The target is the terminase small subunit from Frigoriglobus tundricola.

Target sequence, whose residues carry no prefix below: MALNSRQLRFIAAYLQGLREGTPCATTAYLSAGYRASRESAHASASRLLASEPVQQLVRPAAQAIEAARLQQVRGLEAMRDQIMEQYGSAPVHTE

Starting antibody Fv, with heavy (H:) and light (L:) chains each numbered sequentially: VH: QVQLQESGAEVMKPGASVKISCKATGYTFTDDYIEWMKQRPGGGLEYIGEINPKNGETYYNEKFKGKATFTADTSSNTAYMQLSSLTSEDSAVYYCAREDVTGRYWGQGTTLTVSS VL: DIELTQSPATLSVTPGDSVSLSCRASQSVGSQLHWYQQKSHEPPRLLIKYASQLASGIPSRFSGSGSGTDFTLSINSVETEDFGMYFCGQDYPGPITFGGGTKLEIK

The predicted pose of the binder on its target:
């Protein structure tokens, strides 16, 4: 199931938006080279995103992006907990 | 070598229709849209529209709706543009082009002359 | 439709001169502005894609700059094979449009 160059550009643009926390199928659709106004592109962009060839690439990539994000959050939480252990449990001066 | 080969020059009478062909070689025909352009004497370039050869989906510049009709034949790797109800304003060189990640590649052009 | 205005209309130079050609868009096209060369009786040839990226096989004396609405094509040390027409074209969402062209001619 070969993807054409506009489908590949769409996927790349959509995934970039997902990495940045601002995914937008319409924006990705238009940046991929499809010739449409933003209003007329909305339904087509949604349909393209939902299509099986596109989802075969988007779904696993989106999962990997979320997994990487979760690992980063866990790292920051561990760092926060270490800081809280130092400051939040600092001994009260007995003198 | 990637190549778009257009059909030969045409001389037509007003009111007739013409079909210009664009045969693709050197890449997978269904991978890229085929774009169509018009260049009148004096050099101005106009975008007519495009077709996705994979599924036949088309987009027409509003200026050319009703004038141009695109088709594509995946068995012969050939895109077609039909121009209807010809007038002297349709006299021009017509190019097909395709765009991929490396650039935009143009056919050699088809000269259409509409003489009254 | 996004209008592209090229200036000057004609540029007369001697081989070896360096020149700049201007293309101005009626609204932002980001970096989706491309430059083409067209010699007599030939199709356009892509020189610069996405405002500043040199196309394959194009000599390094060609360069492009700009973003948004103002774009420049520069030719450092014009050679005799460089004379001809130069067009900018944009493929931002909506219909593709082209500038009116700049003719580069020998002085």
């Amino acid at each position: 199931m070969a993807l054409n160059s506009r489908q590949l550009r769409f996927i790349a643009a959509y995934l970039q938006g997902l990495r940045e926390g601002t995914p937008c199928a319409t924006t990705a659709y238009l940046s991929a080279g499809y010739r449409a106004s933003r209003e007329s592109a909305h339904a087509s962009a949604s349909r393209l995103l939902a299509s099986e060839p596109v989802q075969q690439l988007v779904r696993p990539a989106a999962q990997a992006i979320e997994a990487a994000r979760l690992q980063q959050v866990r790292g920051l939480e561990a760092m926060r907990d270490q800081i809280m252990e130092q400051y939040g449990s600092a001994p009260v001066h007995t003198e | 070598q990637v190549q778009l080969q257009e059909s030969g020059a045409e001389v037509m009478k007003p009111g007739a229709s013409v079909k210009i062909s664009c045969k693709a070689t050197g890449y997978t025909f269904t991978d890229d849209y085929i774009e169509w352009m018009k260049q009148r004497p004096g050099g101005g370039l106009e975008y007519i529209g495009e077709i996705n050869p994979k599924n036949g989906e088309t987009y027409y510049n509003e200026k050319f709706k009703g004038k141009a009709t695109f088709t594509a034949d995946t068995s012969s790797n050939t895109a077609y543009m039909q121009l209807s109800s010809l007038t002297s304003e349709d006299s021009a060189v017509y190019y097909c082009a395709r765009e991929d990640v490396t650039g935009r590649y143009w056919g050699q052009g088809t000269t259409l002359t509409v003489s009254s | 439709d996004i209008e592209l205005t090229q200036s000057p209309a004609t540029l007369s130079v001697t081989p070896g001169d360096s020149v700049s050609l201007s293309c101005r868009a009626s609204q932002s096209v980001g970096s989706q502005l491309h430059w083409y060369q067209q010699k007599s009786h030939e199709p356009p040839r892509l020189l610069i894609k996405y405002a500043s990226q040199l196309a394959s096989g194009i000599p390094s004396r060609f360069s492009g700059s700009g973003s948004g609405t103002d774009f420049t094509l520069s030719i450092n040390s014009v050679e005799t094979e460089d004379f001809g027409m130069y067009f900018c074209g944009q493929d931002y969402p909506g219909p593709i449009t082209f500038g009116g062209g700049t003719k580069l001619e020998i002085k």

Every structure here, and every gain, loss or tie in binding, is a computational estimate rather than a measurement.

## Round 1: L:I96V

L:I96V is predicted to leave the binder's hold on the target as it was. This CDR-L3 residue only grazes R35, with or without the extra methyl group. H:E50 gains a salt bridge to R35, while the backbones of L:D91 and L:Y92 lose their hydrogen bonds to it, so the changes may cancel. The starting design remains the baseline.

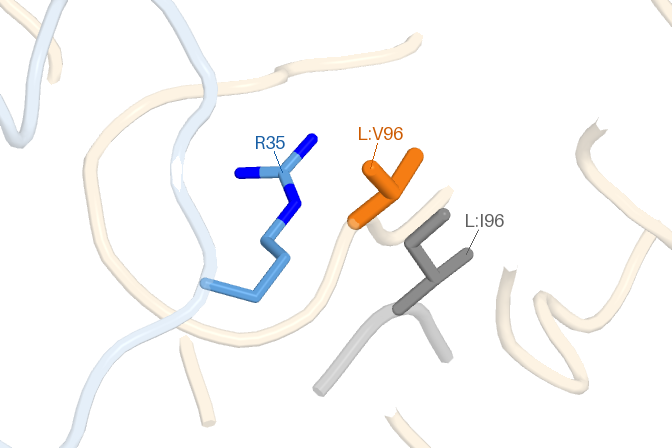
L:I96V beside target R35, with the old side chain gray, the new one orange and target residues blue. Here and below, any dashes link polar atoms that lie close in one sampled model; the discussion ignores those that don't recur across predictions.

## Round 2: H:V101L

The binder bearing H:V101L is predicted to stick to the target better than the baseline. In CDR-H3, valine hardly reaches R9, whereas leucine rests against S5 and R9. Its extra length probably fills space along this helix, where arginine's hydrocarbon stem offers a nonpolar surface. L:G94 also gains a backbone-to-backbone hydrogen bond with R35. The mutation joins the baseline.

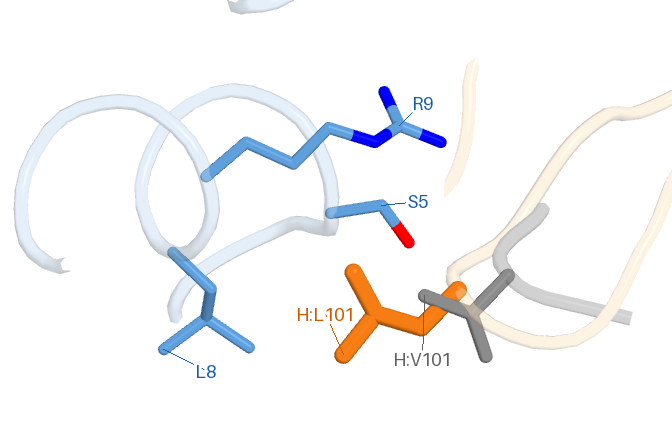
H:V101L with target S5, L8 and R9.

## Round 3: H:Y59F+L:Y92D+L:P93L

H:Y59F+L:Y92D+L:P93L weakens predicted binding. In CDR-H2, H:F59 lies against R35 as tyrosine did. In CDR-L3, L:D92 gives up the backbone hydrogen bond to R35 and the contact with R38, while L:L93 still touches L30 but no longer bonds to R38. The damage seems to center on CDR-L3, though no single mutation can be blamed. The baseline stands.

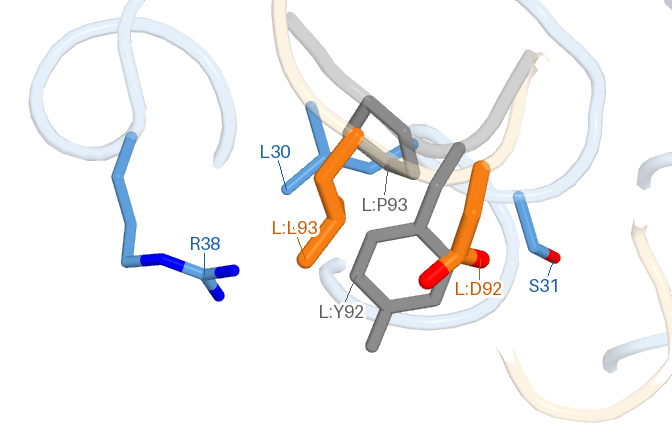
L:P93L and L:Y92D near target L30, S31 and R38, with the old binder laid onto the new pose.

## Round 4: H:E99W+L:P93W+L:G94L

H:E99W+L:P93W+L:G94L on the target: probable major impairment. The variant cannot be placed reliably, so its contacts are unknown. Previously H:E99 in CDR-H3 paired with R9, L:P93 touched L30, and the L:G94 backbone bonded to R35. Removing an acid while crowding CDR-L3 plausibly spoils the fit, and the mutations are dropped.

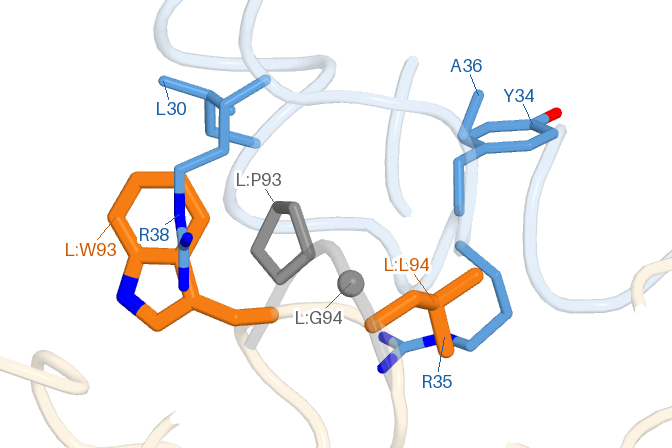
L:P93W and L:G94L laid onto the earlier design's pose, near target L30, Y34, R35, A36 and R38.

## Round 5: H:D31N

If the binder is given H:D31N, it will likely bind no differently, by prediction. Aspartate and asparagine at this CDR-H1 position both merely brush A2, N4 and S5. With no basic residue among those neighbors, the charge seems to matter little. The baseline is unchanged.

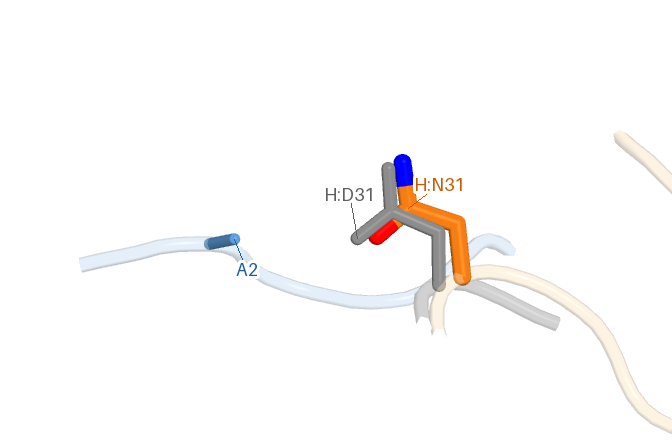
H:D31N beside target A2.

## Round 6: H:K54M+L:Q32T+L:P93H

With H:K54M+L:Q32T+L:P93H in place, modelled binding is weaker than for the baseline. In CDR-H2, methionine cannot donate lysine's hydrogen bond to the A2 backbone. In CDR-L1, the shorter threonine loses touch with S31. L:H93 contacts L30 and R38, but L:D91 and L:Y92 stop bonding to R35. A new salt bridge from H:E35 to R35 apparently fails to compensate, and nothing is kept.

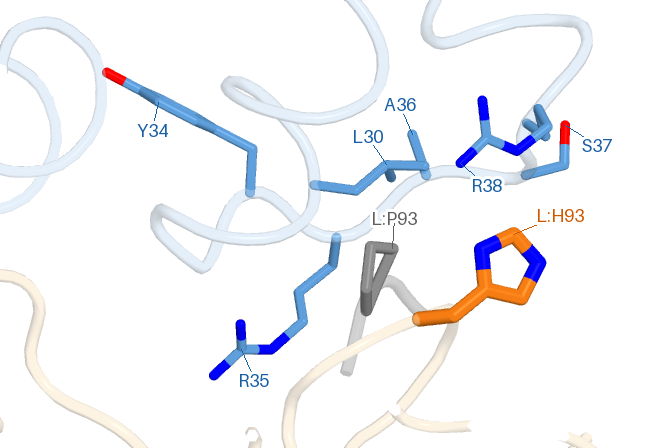
L:P93H with target L30, Y34, R35, A36, S37 and R38.

## Round 7: L:G94D

L:G94D loosens the predicted hold on the target. An acid near R35 might look attractive, but glycine was bonding to it through the backbone, and aspartate only skims R35, A36 and S37. L:Y92 loses its bond to R35 too. Glycine may allow a close approach or loop shape that a side chain disturbs. It stays in the baseline.

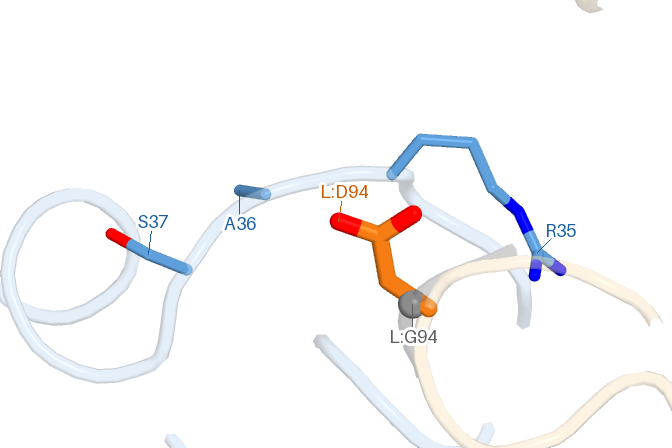
L:G94D near target R35, A36 and S37, with the old binder laid onto the new pose.

## Round 8: H:K54N+H:L101V+L:Y92H

The binder bearing H:K54N+H:L101V+L:Y92H is expected to stick worse than the baseline. H:N54 loses the bond to A2, perhaps because it is too short. H:V101 pulls back from S5 and R9, undoing round 2. L:H92 keeps its backbone bond to R35 but loses R38. Each position gives something up, and the set is discarded.

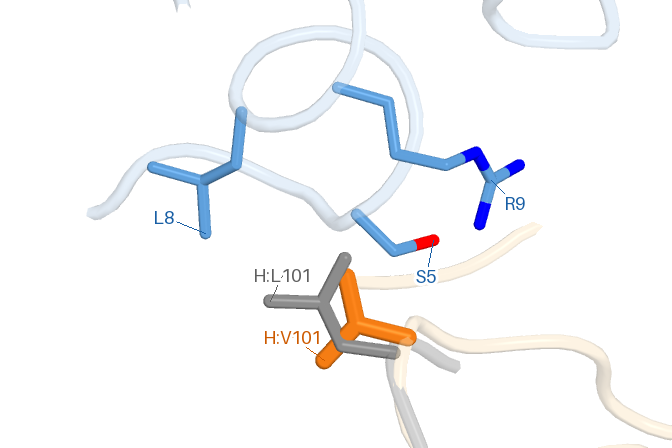
H:L101V with target S5, L8 and R9.

## Round 9: H:L101K+L:Q27N+L:Y50P

H:L101K+L:Q27N+L:Y50P greatly weakens computed binding. H:K101 makes no lasting contact, plausibly because its positive charge is unwelcome beside R9. Proline in CDR-L2 removes the hydrogen bond from L:Y50 to R9, and the H:D100 backbone lets go of R9 as well. L:N27 in CDR-L1 loses only a faint touch on R38. The losses cluster around R9, and the baseline is retained.

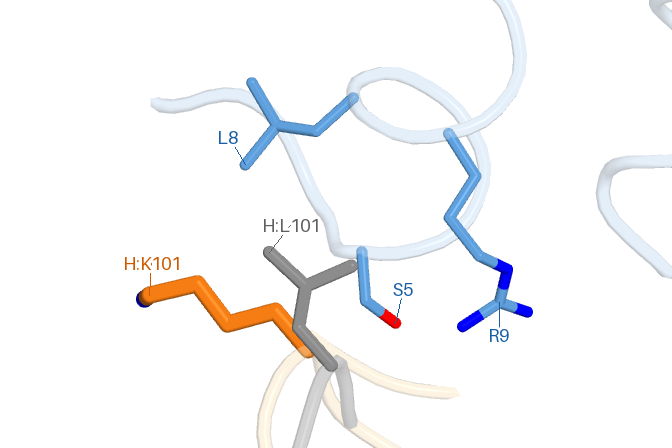
H:L101K with target S5, L8 and R9.

## Round 10: H:D32T+H:Y59I+L:D91N

H:D32T+H:Y59I+L:D91N on the target: probable severe impairment. No trustworthy pose emerges. In the baseline, H:D32 of CDR-H1 hydrogen-bonds to S5, while the H:Y59 ring and L:D91 backbone hold R35. Disturbing both regions at once may be too much, but the individual effects cannot be separated. None is carried forward.

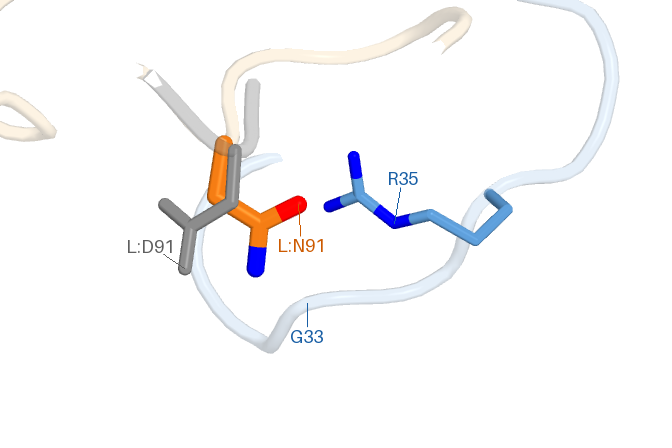
L:D91N laid onto the earlier design's pose, near target G33 and R35.

## Round 11: H:K54Q

Given H:K54Q, the binder is predicted to bind the target better. Glutamine keeps the hydrogen bond to the A2 backbone and adds one to N4. Nearby, the H:D31 backbone bonds to S5, although some light-chain contacts fade. Glutamine seems to combine the reach that asparagine lacks with the polar tip that methionine lacks. This becomes the baseline.

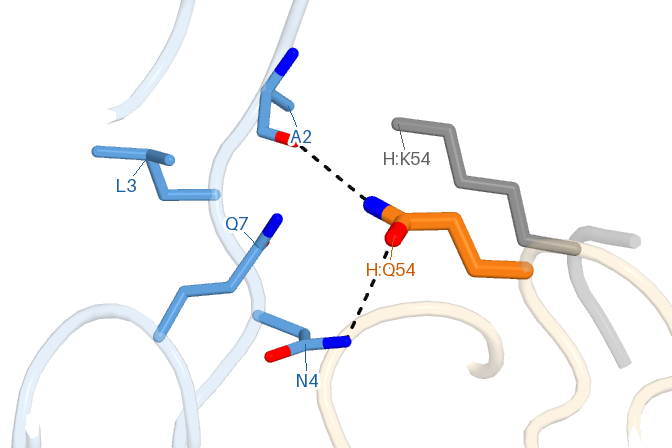
H:K54Q with target A2, L3, N4 and Q7.

## Round 12: L:P93W

With L:P93W in place, predicted binding is weaker than for the baseline. Tryptophan keeps proline's contact with L30 and adds R38. However, L:Y92 and L:G94 lose backbone bonds to R35, and H:E50 no longer lies against it. The bulky ring may be hard to seat without shifting its neighbors. The mutation is not kept.

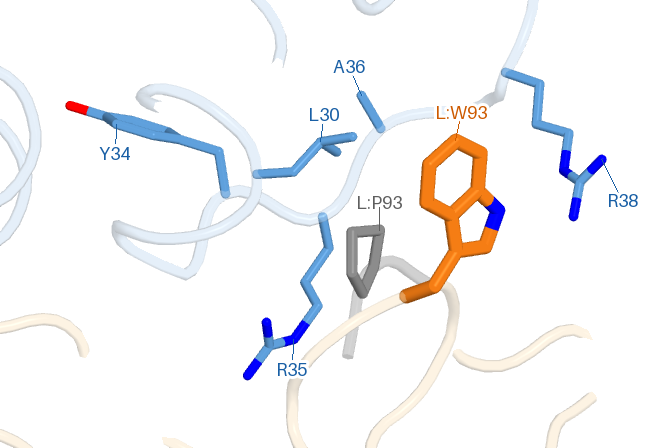
L:P93W with target L30, Y34, R35, A36 and R38.

## Round 13: H:D31N+H:E99D+L:P93M

H:D31N+H:E99D+L:P93M tightens the modelled hold on the target. H:N31 preserves the backbone bonding to S5. H:D99 pairs with R6 as well as R9, and its backbone bonds to S5, so the shorter acid seems well placed between the arginines. L:M93 touches L30 and R38, costing the same backbone bonds as tryptophan, but here H:E50 gains a salt bridge to R35 and framework H:Y47 settles against it. The credit cannot be divided, and all three enter the baseline.

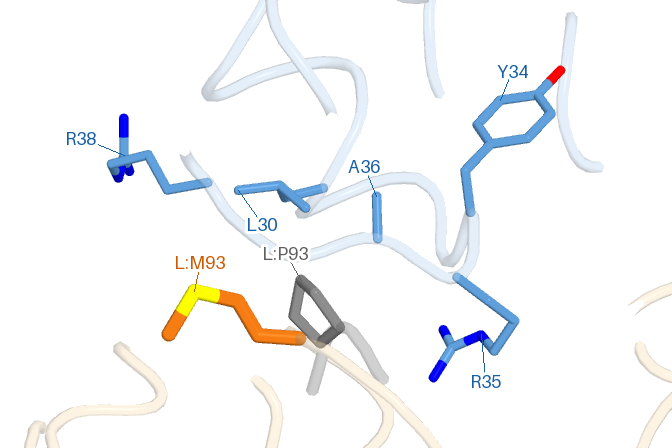
L:P93M with target L30, Y34, R35, A36 and R38.

## Round 14: H:D32Y+H:D100G+L:P95L

The binder bearing H:D32Y+H:D100G+L:P95L is predicted to stick far worse than the baseline. H:Y32 leans on S5 without aspartate's hydrogen bond. H:G100 loses the backbone bond to R9, and L:L95 loses proline's slight contact with R35. Adding a glycine and removing a proline may loosen CDR-H3 and CDR-L3, and contacts with R35 and A2 lapse elsewhere too. The baseline stays.

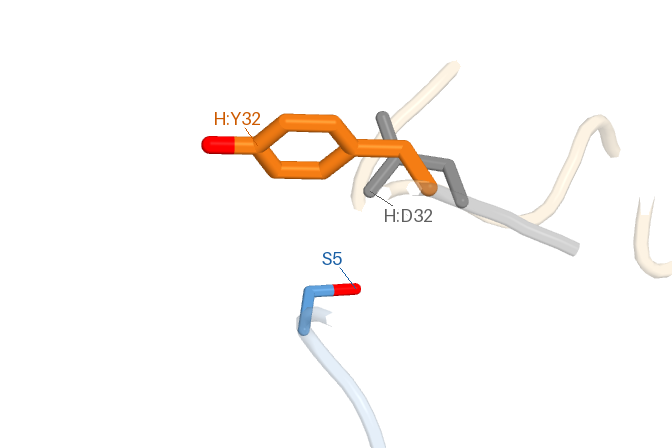
H:D32Y beside target S5.

## Round 15: H:Y33H+L:G94I+L:I96D

H:Y33H+L:G94I+L:I96D sharply weakens predicted binding. Some contacts look promising: H:H33 in CDR-H1 adds a hydrogen bond to R6, and L:D96 turns a nonpolar contact with R35 into a salt bridge. But L:I94 replaces backbone bonds to R35 and A36 with mere packing, H:R104 comes near the like-charged R35, and bonds to S5 are lost. These costs probably outweigh the gains, and the set is dropped.

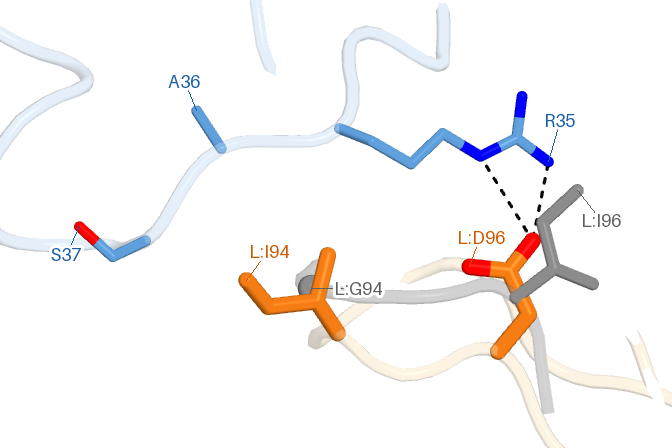
L:G94I and L:I96D with target R35, A36 and S37.

## Round 16: H:E50D

H:E50D on the target: probable impairment. Glutamate in CDR-H2 forms salt bridges with R6 and R35 and lies along R35. Aspartate retains only R6. Since the charge is the same, the missing methylene most likely leaves it short of R35. The baseline keeps glutamate.

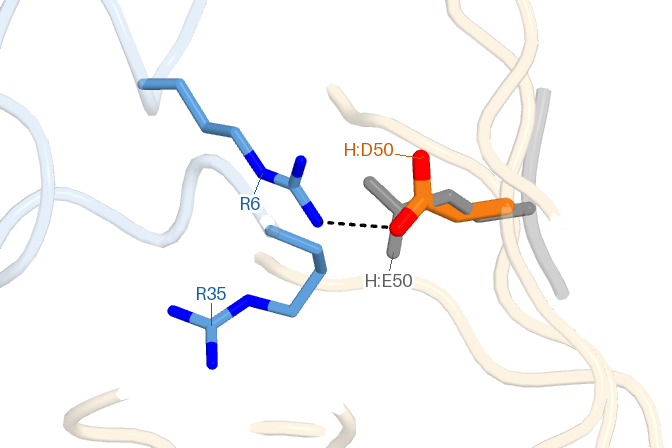
H:E50D with target R6 and R35.

## Round 17: H:D100A+L:G30L+L:Q32N

If the binder is given H:D100A+L:G30L+L:Q32N, it is expected to bind better. H:A100 keeps the backbone bond to R9, which needs no acidic side chain. In CDR-L1, L:L30 adds a faint contact with T27, and L:N32 holds S31 as glutamine did. H:E50 loses its salt bridge to R35 but still rests against it. The contacts do not explain the gain. All three mutations join the baseline.

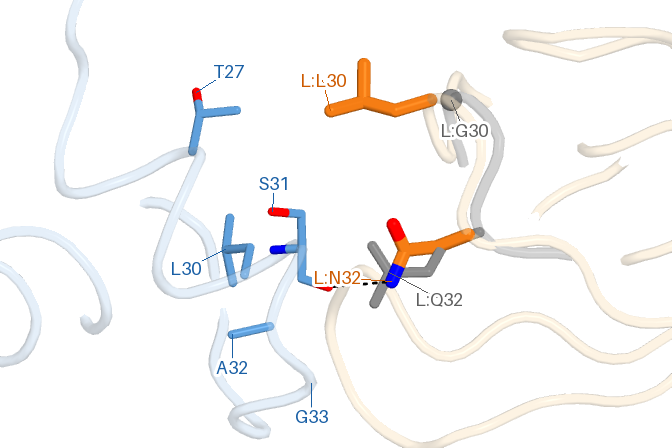
L:Q32N and L:G30L with target T27, L30, S31, A32 and G33.

## Round 18: H:N31D+H:E50R+H:D99L

With H:N31D+H:E50R+H:D99L in place, computed binding is far weaker than for the baseline. No dependable pose is found. Aspartate at H:31 was tolerated earlier, so suspicion falls on the other mutations. They remove acids that paired with R6 and R9, and put a positive charge where H:E50 met R6 and R35. The baseline is unchanged.

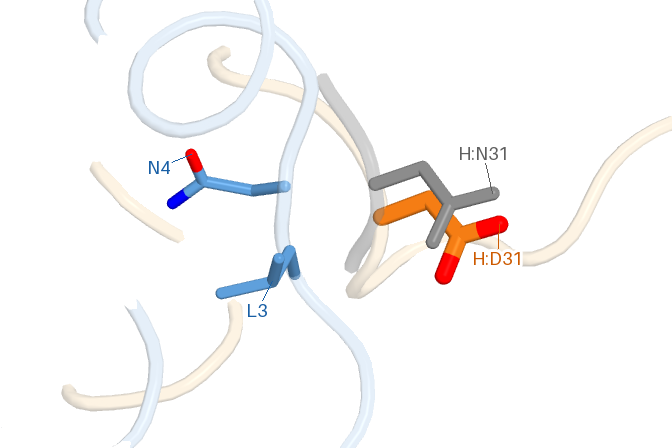
H:N31D laid onto the earlier design's pose, near target L3 and N4.

## What the predictions favor

The best design comes from round 17 and is predicted to bind far better than the start, with a confidently modelled interface. It carries H:D31N+H:K54Q+H:E99D+H:D100A+H:V101L+L:G30L+L:Q32N+L:P93M.

Final sequence: VH: QVQLQESGAEVMKPGASVKISCKATGYTFTNDYIEWMKQRPGGGLEYIGEINPQNGETYYNEKFKGKATFTADTSSNTAYMQLSSLTSEDSAVYYCARDALTGRYWGQGTTLTVSS VL: DIELTQSPATLSVTPGDSVSLSCRASQSVLSNLHWYQQKSHEPPRLLIKYASQLASGIPSRFSGSGSGTDFTLSINSVETEDFGMYFCGQDYMGPITFGGGTKLEIK

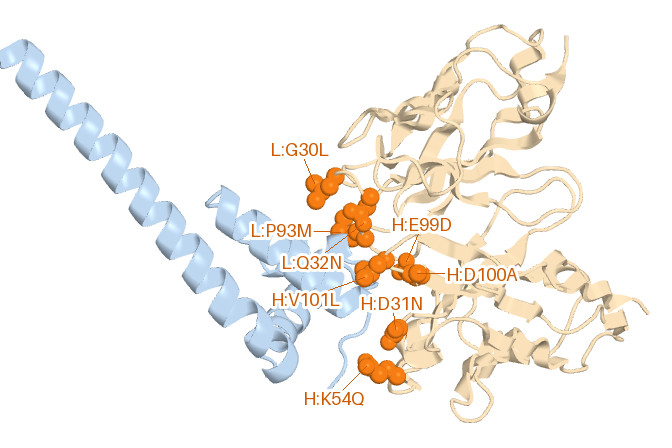
The whole final complex, with the target pale blue, the binder pale orange and side chains that differ from the start as orange spheres.

Around the target's S5, R6 and R9, the predictions favor acids backed by close packing. H:E35, H:E50 and H:D99 pair with R6, with H:D99 also reaching R9 and H:Y33 resting against R6. H:D32 hydrogen-bonds to S5, and L:Y50 to R9. The clearest single preferences are leucine at H:101, covering S5, L8 and R9, and glutamine at H:54, bonding to A2 and N4. H:31 and H:100 act through their backbones and need no charge.

Around R35, the favored arrangement is glycine at L:94 and backbone bonding from L:D91, with H:Y47, H:Y59, L:I96 and the full length of H:E50 lining the arginine. Nearby, L:Y92 and a flexible methionine at L:93 cover L30, and an amide at L:32 holds S31.

The predictions argue against a side chain at L:94, tryptophan at L:93 and a shorter acid at H:50. Less certainly, because those mutations came in groups, they also argue against replacing H:D32, removing the acid at H:99 or placing positive charge near the target's arginines. An added salt bridge to R35 is not enough to rescue a design that gives up its fit elsewhere.